The starting design is a 63-residue minibinder that rests its second and third helices against a bacterial DUF4325 domain-containing protein.

Target sequence: MHIRFSTLGKHLSTRRDGAVMREKIARGIEEKQWIELDFDGVEVISNSFADECFAKLMFDYDLPTVKSSTTFKNASPFIKAVIANSFKERLHTMHMA

Starting binder: MKEEEVKKLLKIYTRLAKEAFKKGSFAYMLAVNRFLDLVEDVEPEIREKYESKYVKKLKEIEQ

Binder helix 2 lies across the target's Phe78 helix and its stretch from Val44 to Ser48. Glu40, in the binder's next loop, reaches target Thr14, Arg15 and Ser48, while helix 3 covers the target loops bearing His11 and Glu43. Every structure here, and every gain or loss, comes from computation rather than measurement. Each step mutates the current lead, meaning the best design so far.

## Step 1: Leu58Ile

Leu58Ile is expected to hurt badly. Leu58, in binder helix 3, only grazes target Val44, yet the mutant has no reliable placement on the target. So light a contact does not explain the loss.

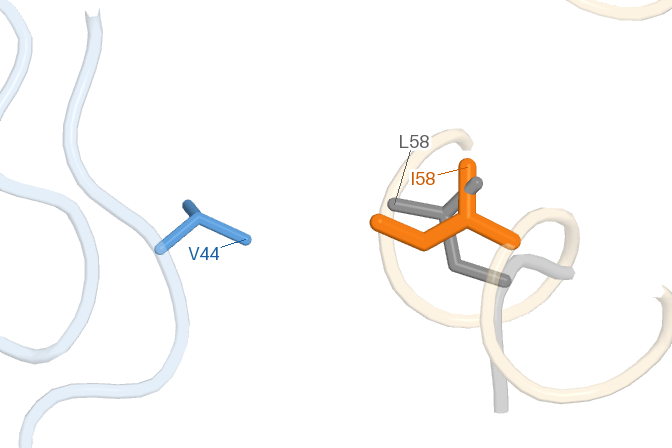
Leu58Ile beside target Val44, with the old side chain in gray, the new one in orange and the target in blue. Dashes in these pictures mark polar contacts in a single prediction; the discussion ignores those that don't recur across predictions.

## Step 2: Val55Leu

With Val55Leu, the modelled interface deteriorates sharply. The helix 3 valine sits against target Glu43 and Val44, whereas the leucine version finds no convincing fit. A longer side chain may be hard to accommodate here.

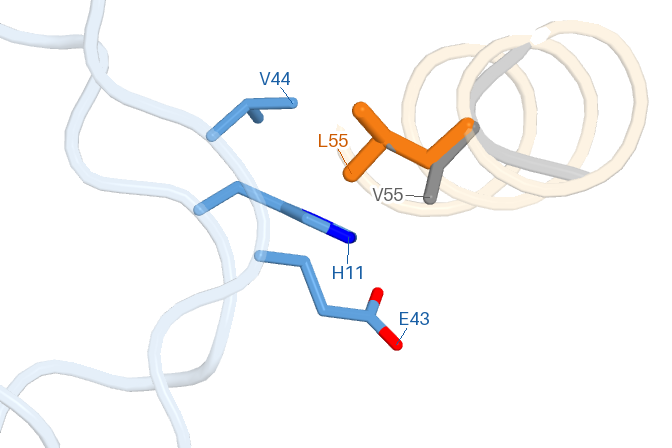
Val55Leu, overlaid on the lead's pose, near target His11, Glu43 and Val44.

## Step 3: Glu40Ser

Glu40Ser is predicted to destabilize the complex. The loop glutamate touches target Thr14 and hydrogen-bonds to Ser48 and the Arg15 backbone. Serine, probably too short for that job, merely brushes target Ser13 and Thr14. Hydrogen bonds from binder Asp37 to target Asn47 and from binder Glu48 to target His11 also disappear.

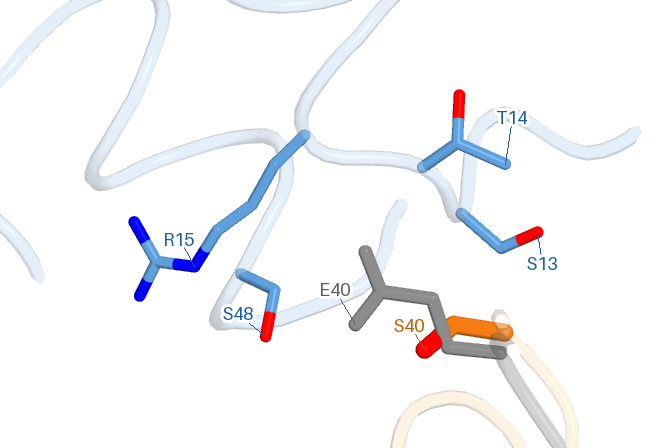
Glu40Ser with target Ser13, Thr14, Arg15 and Ser48.

## Step 4: Leu36Phe

The Leu36Phe mutant is expected to be a much weaker binder. Leu36, on helix 2, nestles against target Val44 and Ser46. With phenylalanine the binding arrangement becomes uncertain, suggesting that a rigid ring suits this spot poorly.

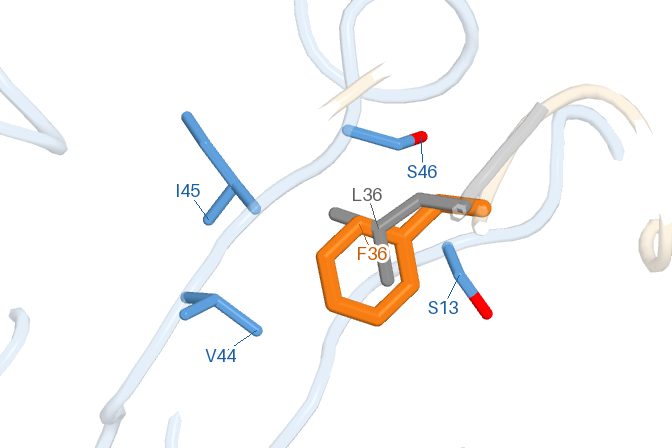
Leu36Phe with target Ser13, Val44, Ile45 and Ser46.

## Step 5: Arg47Asn

Arg47Asn is predicted to destabilize the complex severely. The helix 3 arginine leans on target Thr14, and the mutant cannot be placed with confidence. Asparagine may lack the reach to keep that contact.

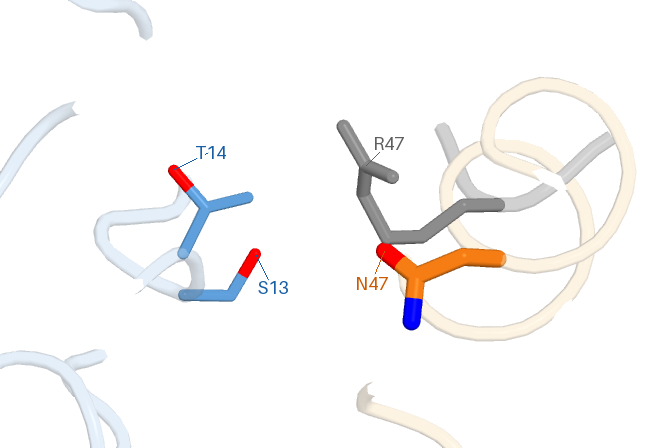
Binder mutation Arg47Asn beside target Ser13 and Thr14.

## Step 6: Val32Leu, Arg47Tyr, Glu48Tyr

Together, Val32Leu, Arg47Tyr and Glu48Tyr are expected to hurt greatly. The original residues meet target Phe78, Thr14 and His11, respectively, the last through a hydrogen bond. No dependable pose survives, perhaps because of added bulk, but no single mutation can be blamed.

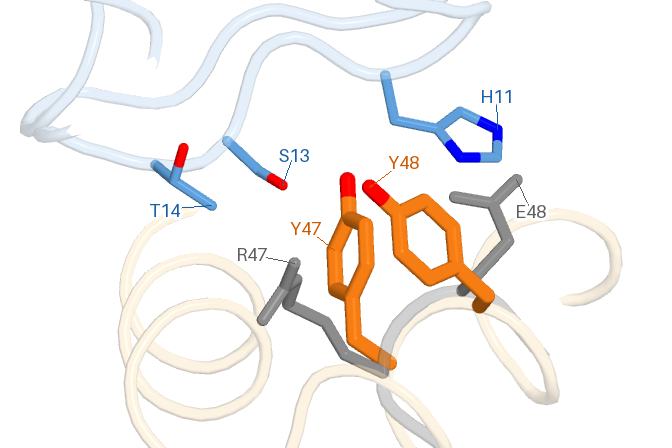
Arg47Tyr and Glu48Tyr, overlaid on the lead's pose, near target His11, Ser13 and Thr14.

## Step 7: Met29Leu

Met29Leu makes the modelled interface deteriorate. From helix 2, methionine spreads over target Phe78, Ala81, Val82 and Asn85, while leucine leaves the pose in doubt. This surface may prefer a long, flexible side chain to a shorter, branched one.

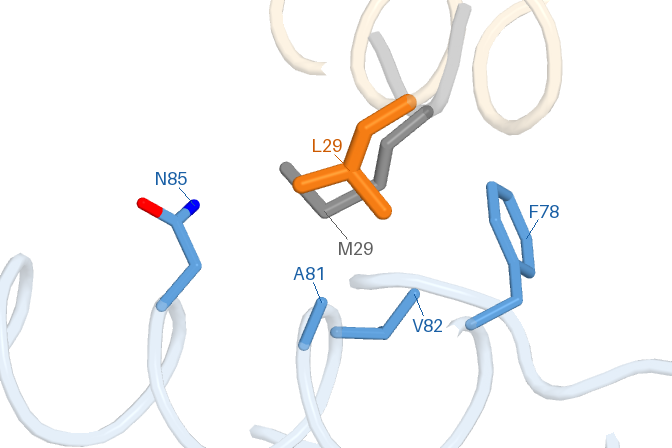
Met29Leu with target Phe78, Ala81, Val82 and Asn85.

## Step 8: Arg34Asn, Leu36Phe, Val55Ile

Combining Arg34Asn, Leu36Phe and Val55Ile is expected to give a far weaker binder. Arg34 has no lasting target contact, but Leu36 and Val55 both touch target Val44. The mutant lacks a trustworthy pose, as Leu36Phe alone does, so this says little about the other two mutations.

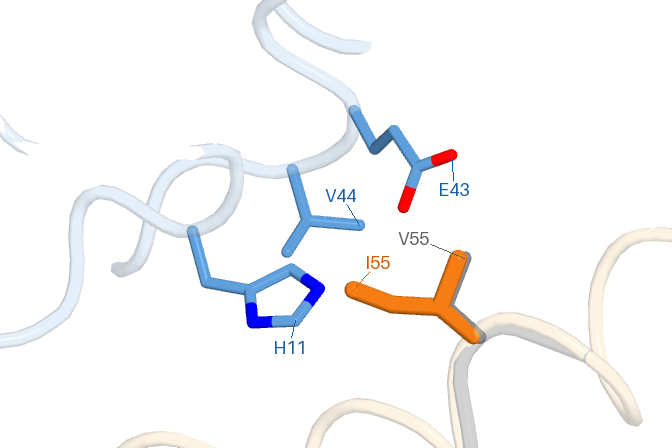
Val55Ile, overlaid on the lead's pose, near target His11, Glu43 and Val44.

## Step 9: Asn33Phe, Glu40His, Glu48Asn

With Asn33Phe, Glu40His and Glu48Asn, the modelled interface deteriorates steeply. All three original residues make hydrogen bonds to the target: Asn33 to the Asn47 backbone, Glu40 to Arg15 and Ser48, and Glu48 to His11. Disturbing them together plausibly explains why no clear binding arrangement emerges.

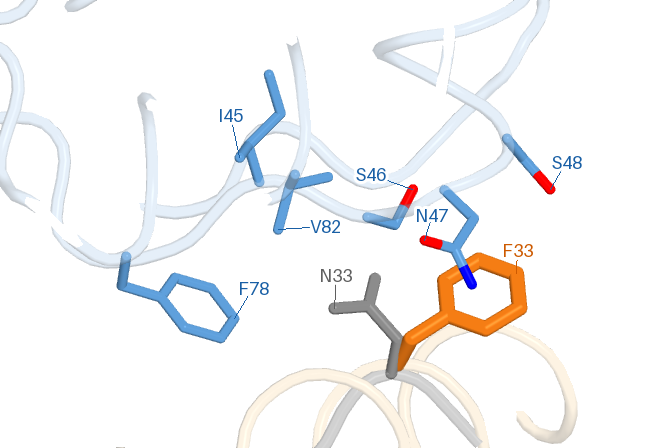
Asn33Phe, overlaid on the lead's pose, near target Ile45 to Ser48, Phe78 and Val82.

## Step 10: Glu40Gln, Glu48Asp, Ser52Ala

Glu40Gln, Glu48Asp and Ser52Ala are jointly expected to hurt. Gln40 keeps the bond to target Ser48 but lets go of Thr14 and Arg15, and the shorter Asp48 no longer holds target His11. Ala52, like the serine, just skims that histidine. Binder Asp37 also loses its bond to target Asn47, so a thinner polar network is a likely cause.

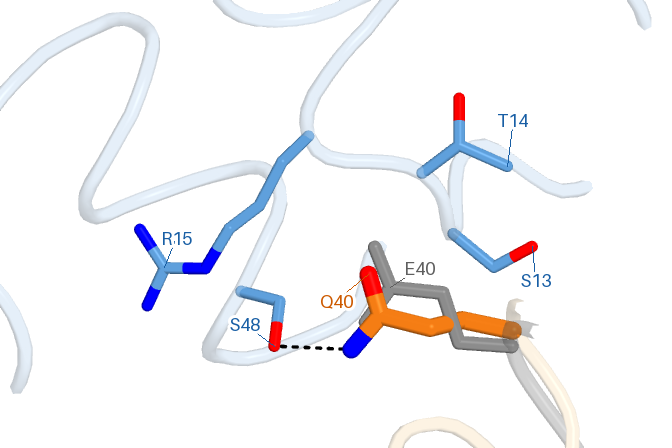
Glu40Gln with target Ser13, Thr14, Arg15 and Ser48.

## Step 11: Val32Lys

Val32Lys is predicted to destabilize the complex strongly. The helix 2 valine rests on target Phe78, and the lysine version has no reliable pose, possibly because a charge is costly at this hydrophobic contact. The starting design remains the current lead.

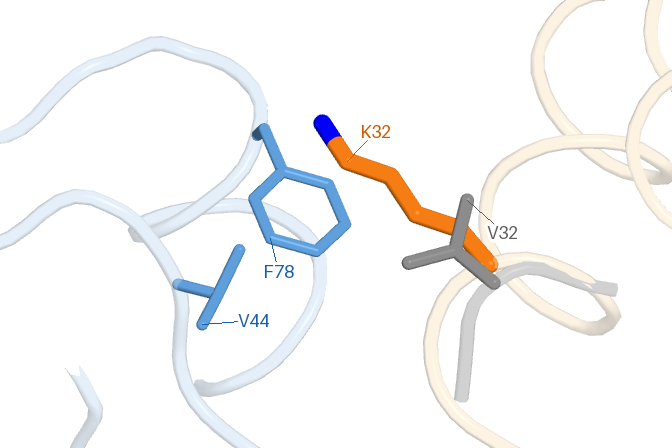
Val32Lys with target Val44 and Phe78.

## Step 12: Glu51Ile

With Glu51Ile, the modelled interface improves greatly, and the mutant becomes the current lead. The helix 3 glutamate lies against target His11 and hydrogen-bonds to Ser13, while isoleucine keeps only the His11 contact. The contacts alone do not explain the gain, but isoleucine may cover the histidine without the cost of partly burying a charge.

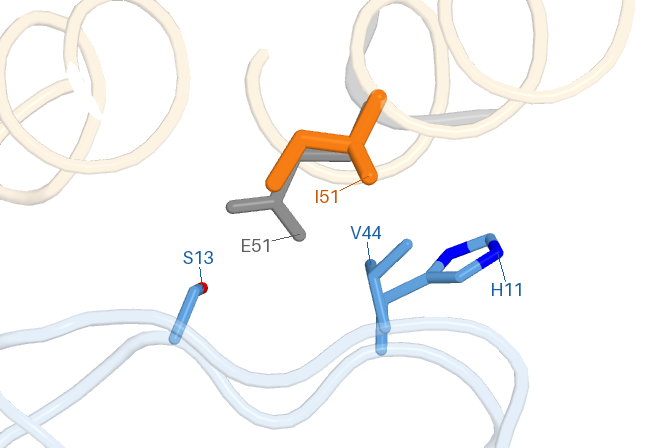
Glu51Ile with target His11, Ser13 and Val44.

## Step 13: Ala31Val, Val39Ile, Ile51Tyr

The Ala31Val, Val39Ile and Ile51Tyr mutant is expected to be a weaker binder than the new lead. Positions 31 and 39 make no persistent target contact before or after. Tyr51 touches target Ser13 as well as His11, while binder Asn33 rearranges its bonds and Glu40 leaves target Thr14. Either the larger ring or altered packing within the binder could be responsible.

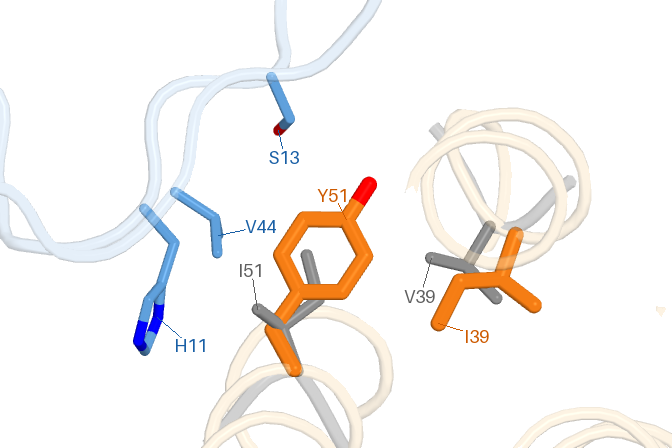
Ile51Tyr and Val39Ile, shown with target His11, Ser13 and Val44.

## Step 14: Val32Arg, Leu36His, Ile51Ser

Val32Arg, Leu36His and Ile51Ser together are expected to hurt severely. Arg32 still meets target Phe78 and Ser51 still meets target His11, but His36 retains only target Val44, losing Ser46. Binder Asn33 also shifts from target Asn47 toward Ile45 and Phe78. Making three hydrophobic contact residues polar is probably costly, even where they still touch.

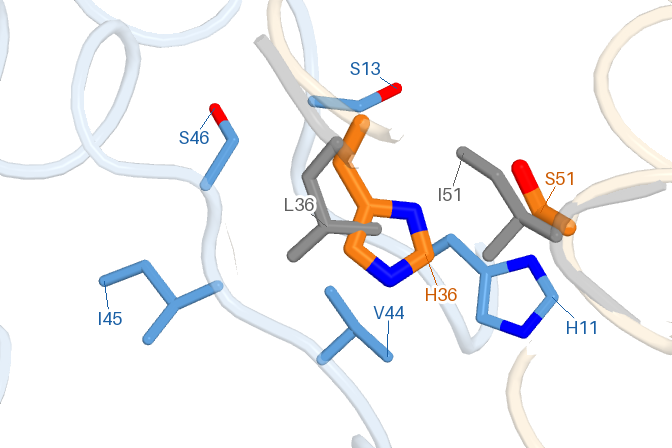
Leu36His and Ile51Ser with target His11, Ser13 and Val44 to Ser46.

## Step 15: Met29Arg, Leu30Lys, Asp37Glu

Met29Arg, Leu30Lys and Asp37Glu are predicted to stabilize the complex, and all three join Ile51 in the current lead. Arg29 keeps target Phe78 and Ala81 but gives up Val82 and Asn85, and position 30 still has no stable target contact. Glu37 trades aspartate's bond to target Asn47 for bonds to the backbone and side chain of Ser48. Meanwhile, binder Glu40 releases that serine and binder Asn33 leaves target Ser46. The longer reach of Glu37 may help, though its contribution is not isolated.

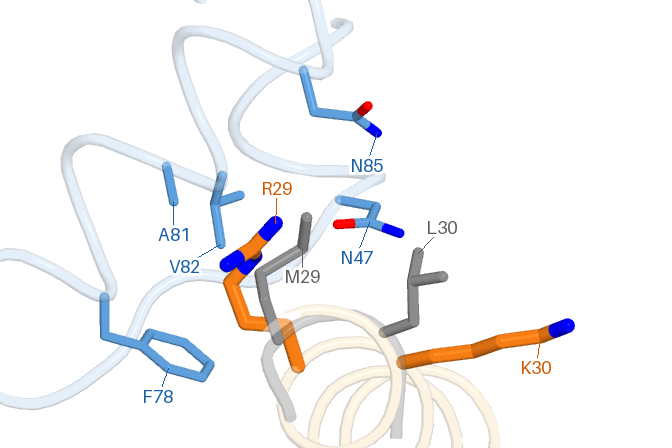
Met29Arg and Leu30Lys with target Asn47, Phe78, Ala81, Val82 and Asn85.

## Step 16: Glu48Thr, Val55His, Lys59Arg

After Glu48Thr, Val55His and Lys59Arg, all on helix 3, the modelled interface deteriorates. Thr48 loses the hydrogen bond to target His11 and hardly reaches it, and Arg59 drops lysine's salt bridge to target Glu43. His55 keeps valine's contacts and adds a bond to Glu43, and binder Tyr28 picks up target Phe78, but these gains apparently do not compensate.

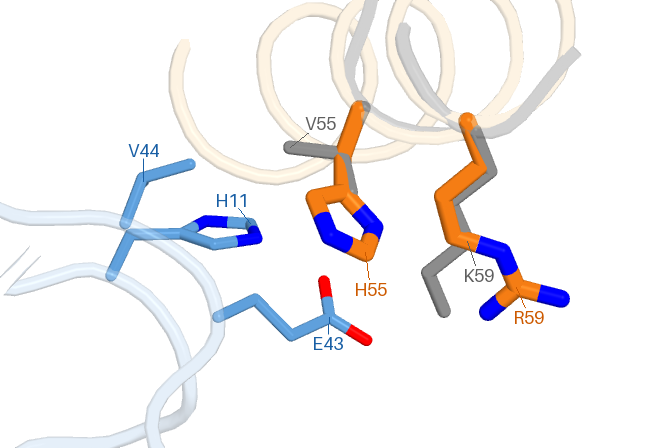
Val55His and Lys59Arg with target His11, Glu43 and Val44.

## Step 17: Asn33Glu, Val42Ala, Ser52Ala

With Asn33Glu, Val42Ala and Ser52Ala, the design is expected to be a much weaker binder. Glu33 bonds to the side chain of target Asn47 instead of its backbone and presses on Phe78 and Val82, perhaps an unfavorable setting for a charge. Neither alanine changes its position's target contacts. Binder Glu37 loses a bond to target Ser48, Glu40 swaps target Thr14 and Arg15 for Ser48, and binder Arg47 gains a bond to target Ser13.

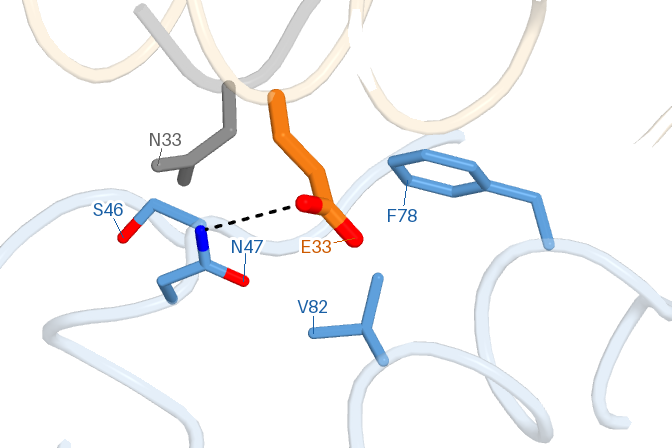
Asn33Glu with target Ser46, Asn47, Phe78 and Val82.

## What this target wants

The best design overall comes from step 15 and carries Met29Arg, Leu30Lys, Asp37Glu and Glu51Ile. Its interface is confidently modelled, and it is expected to be a much stronger binder than the starting design.

Final binder: MKEEEVKKLLKIYTRLAKEAFKKGSFAYRKAVNRFLELVEDVEPEIREKYISKYVKKLKEIEQ

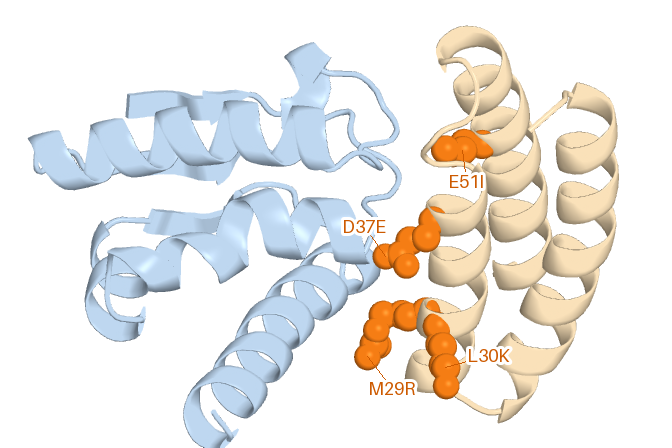
The final complex, with the target in pale blue, the binder in pale orange and side chains changed from the start as orange spheres.

The predictions favor modestly sized hydrophobic side chains at four binder positions: Val32 on target Phe78, Leu36 and Val55 around target Val44, and Ile51 on target His11. Isoleucine at 51 is the one gain traceable to a single mutation. Position 29 appears to suit a long, flexible side chain over target Phe78 and Ala81.

Around these, they favor polar groups with the reach to meet their partners: Asn33 at the target's Asn47 backbone, Glu37 at target Ser48, Glu40 at the target's Arg15 backbone, Glu48 at target His11 and Lys59 at target Glu43. Much of that evidence comes from combined mutations, whereas single mutations support keeping binder Glu40, Arg47 and Leu58.

They disfavor a charge at binder position 32, rings at 36, and short side chains at 40, 47 or 48. Even conservative swaps deserve caution, since leucine at 29 or 55 and isoleucine at 58 are each predicted to weaken binding.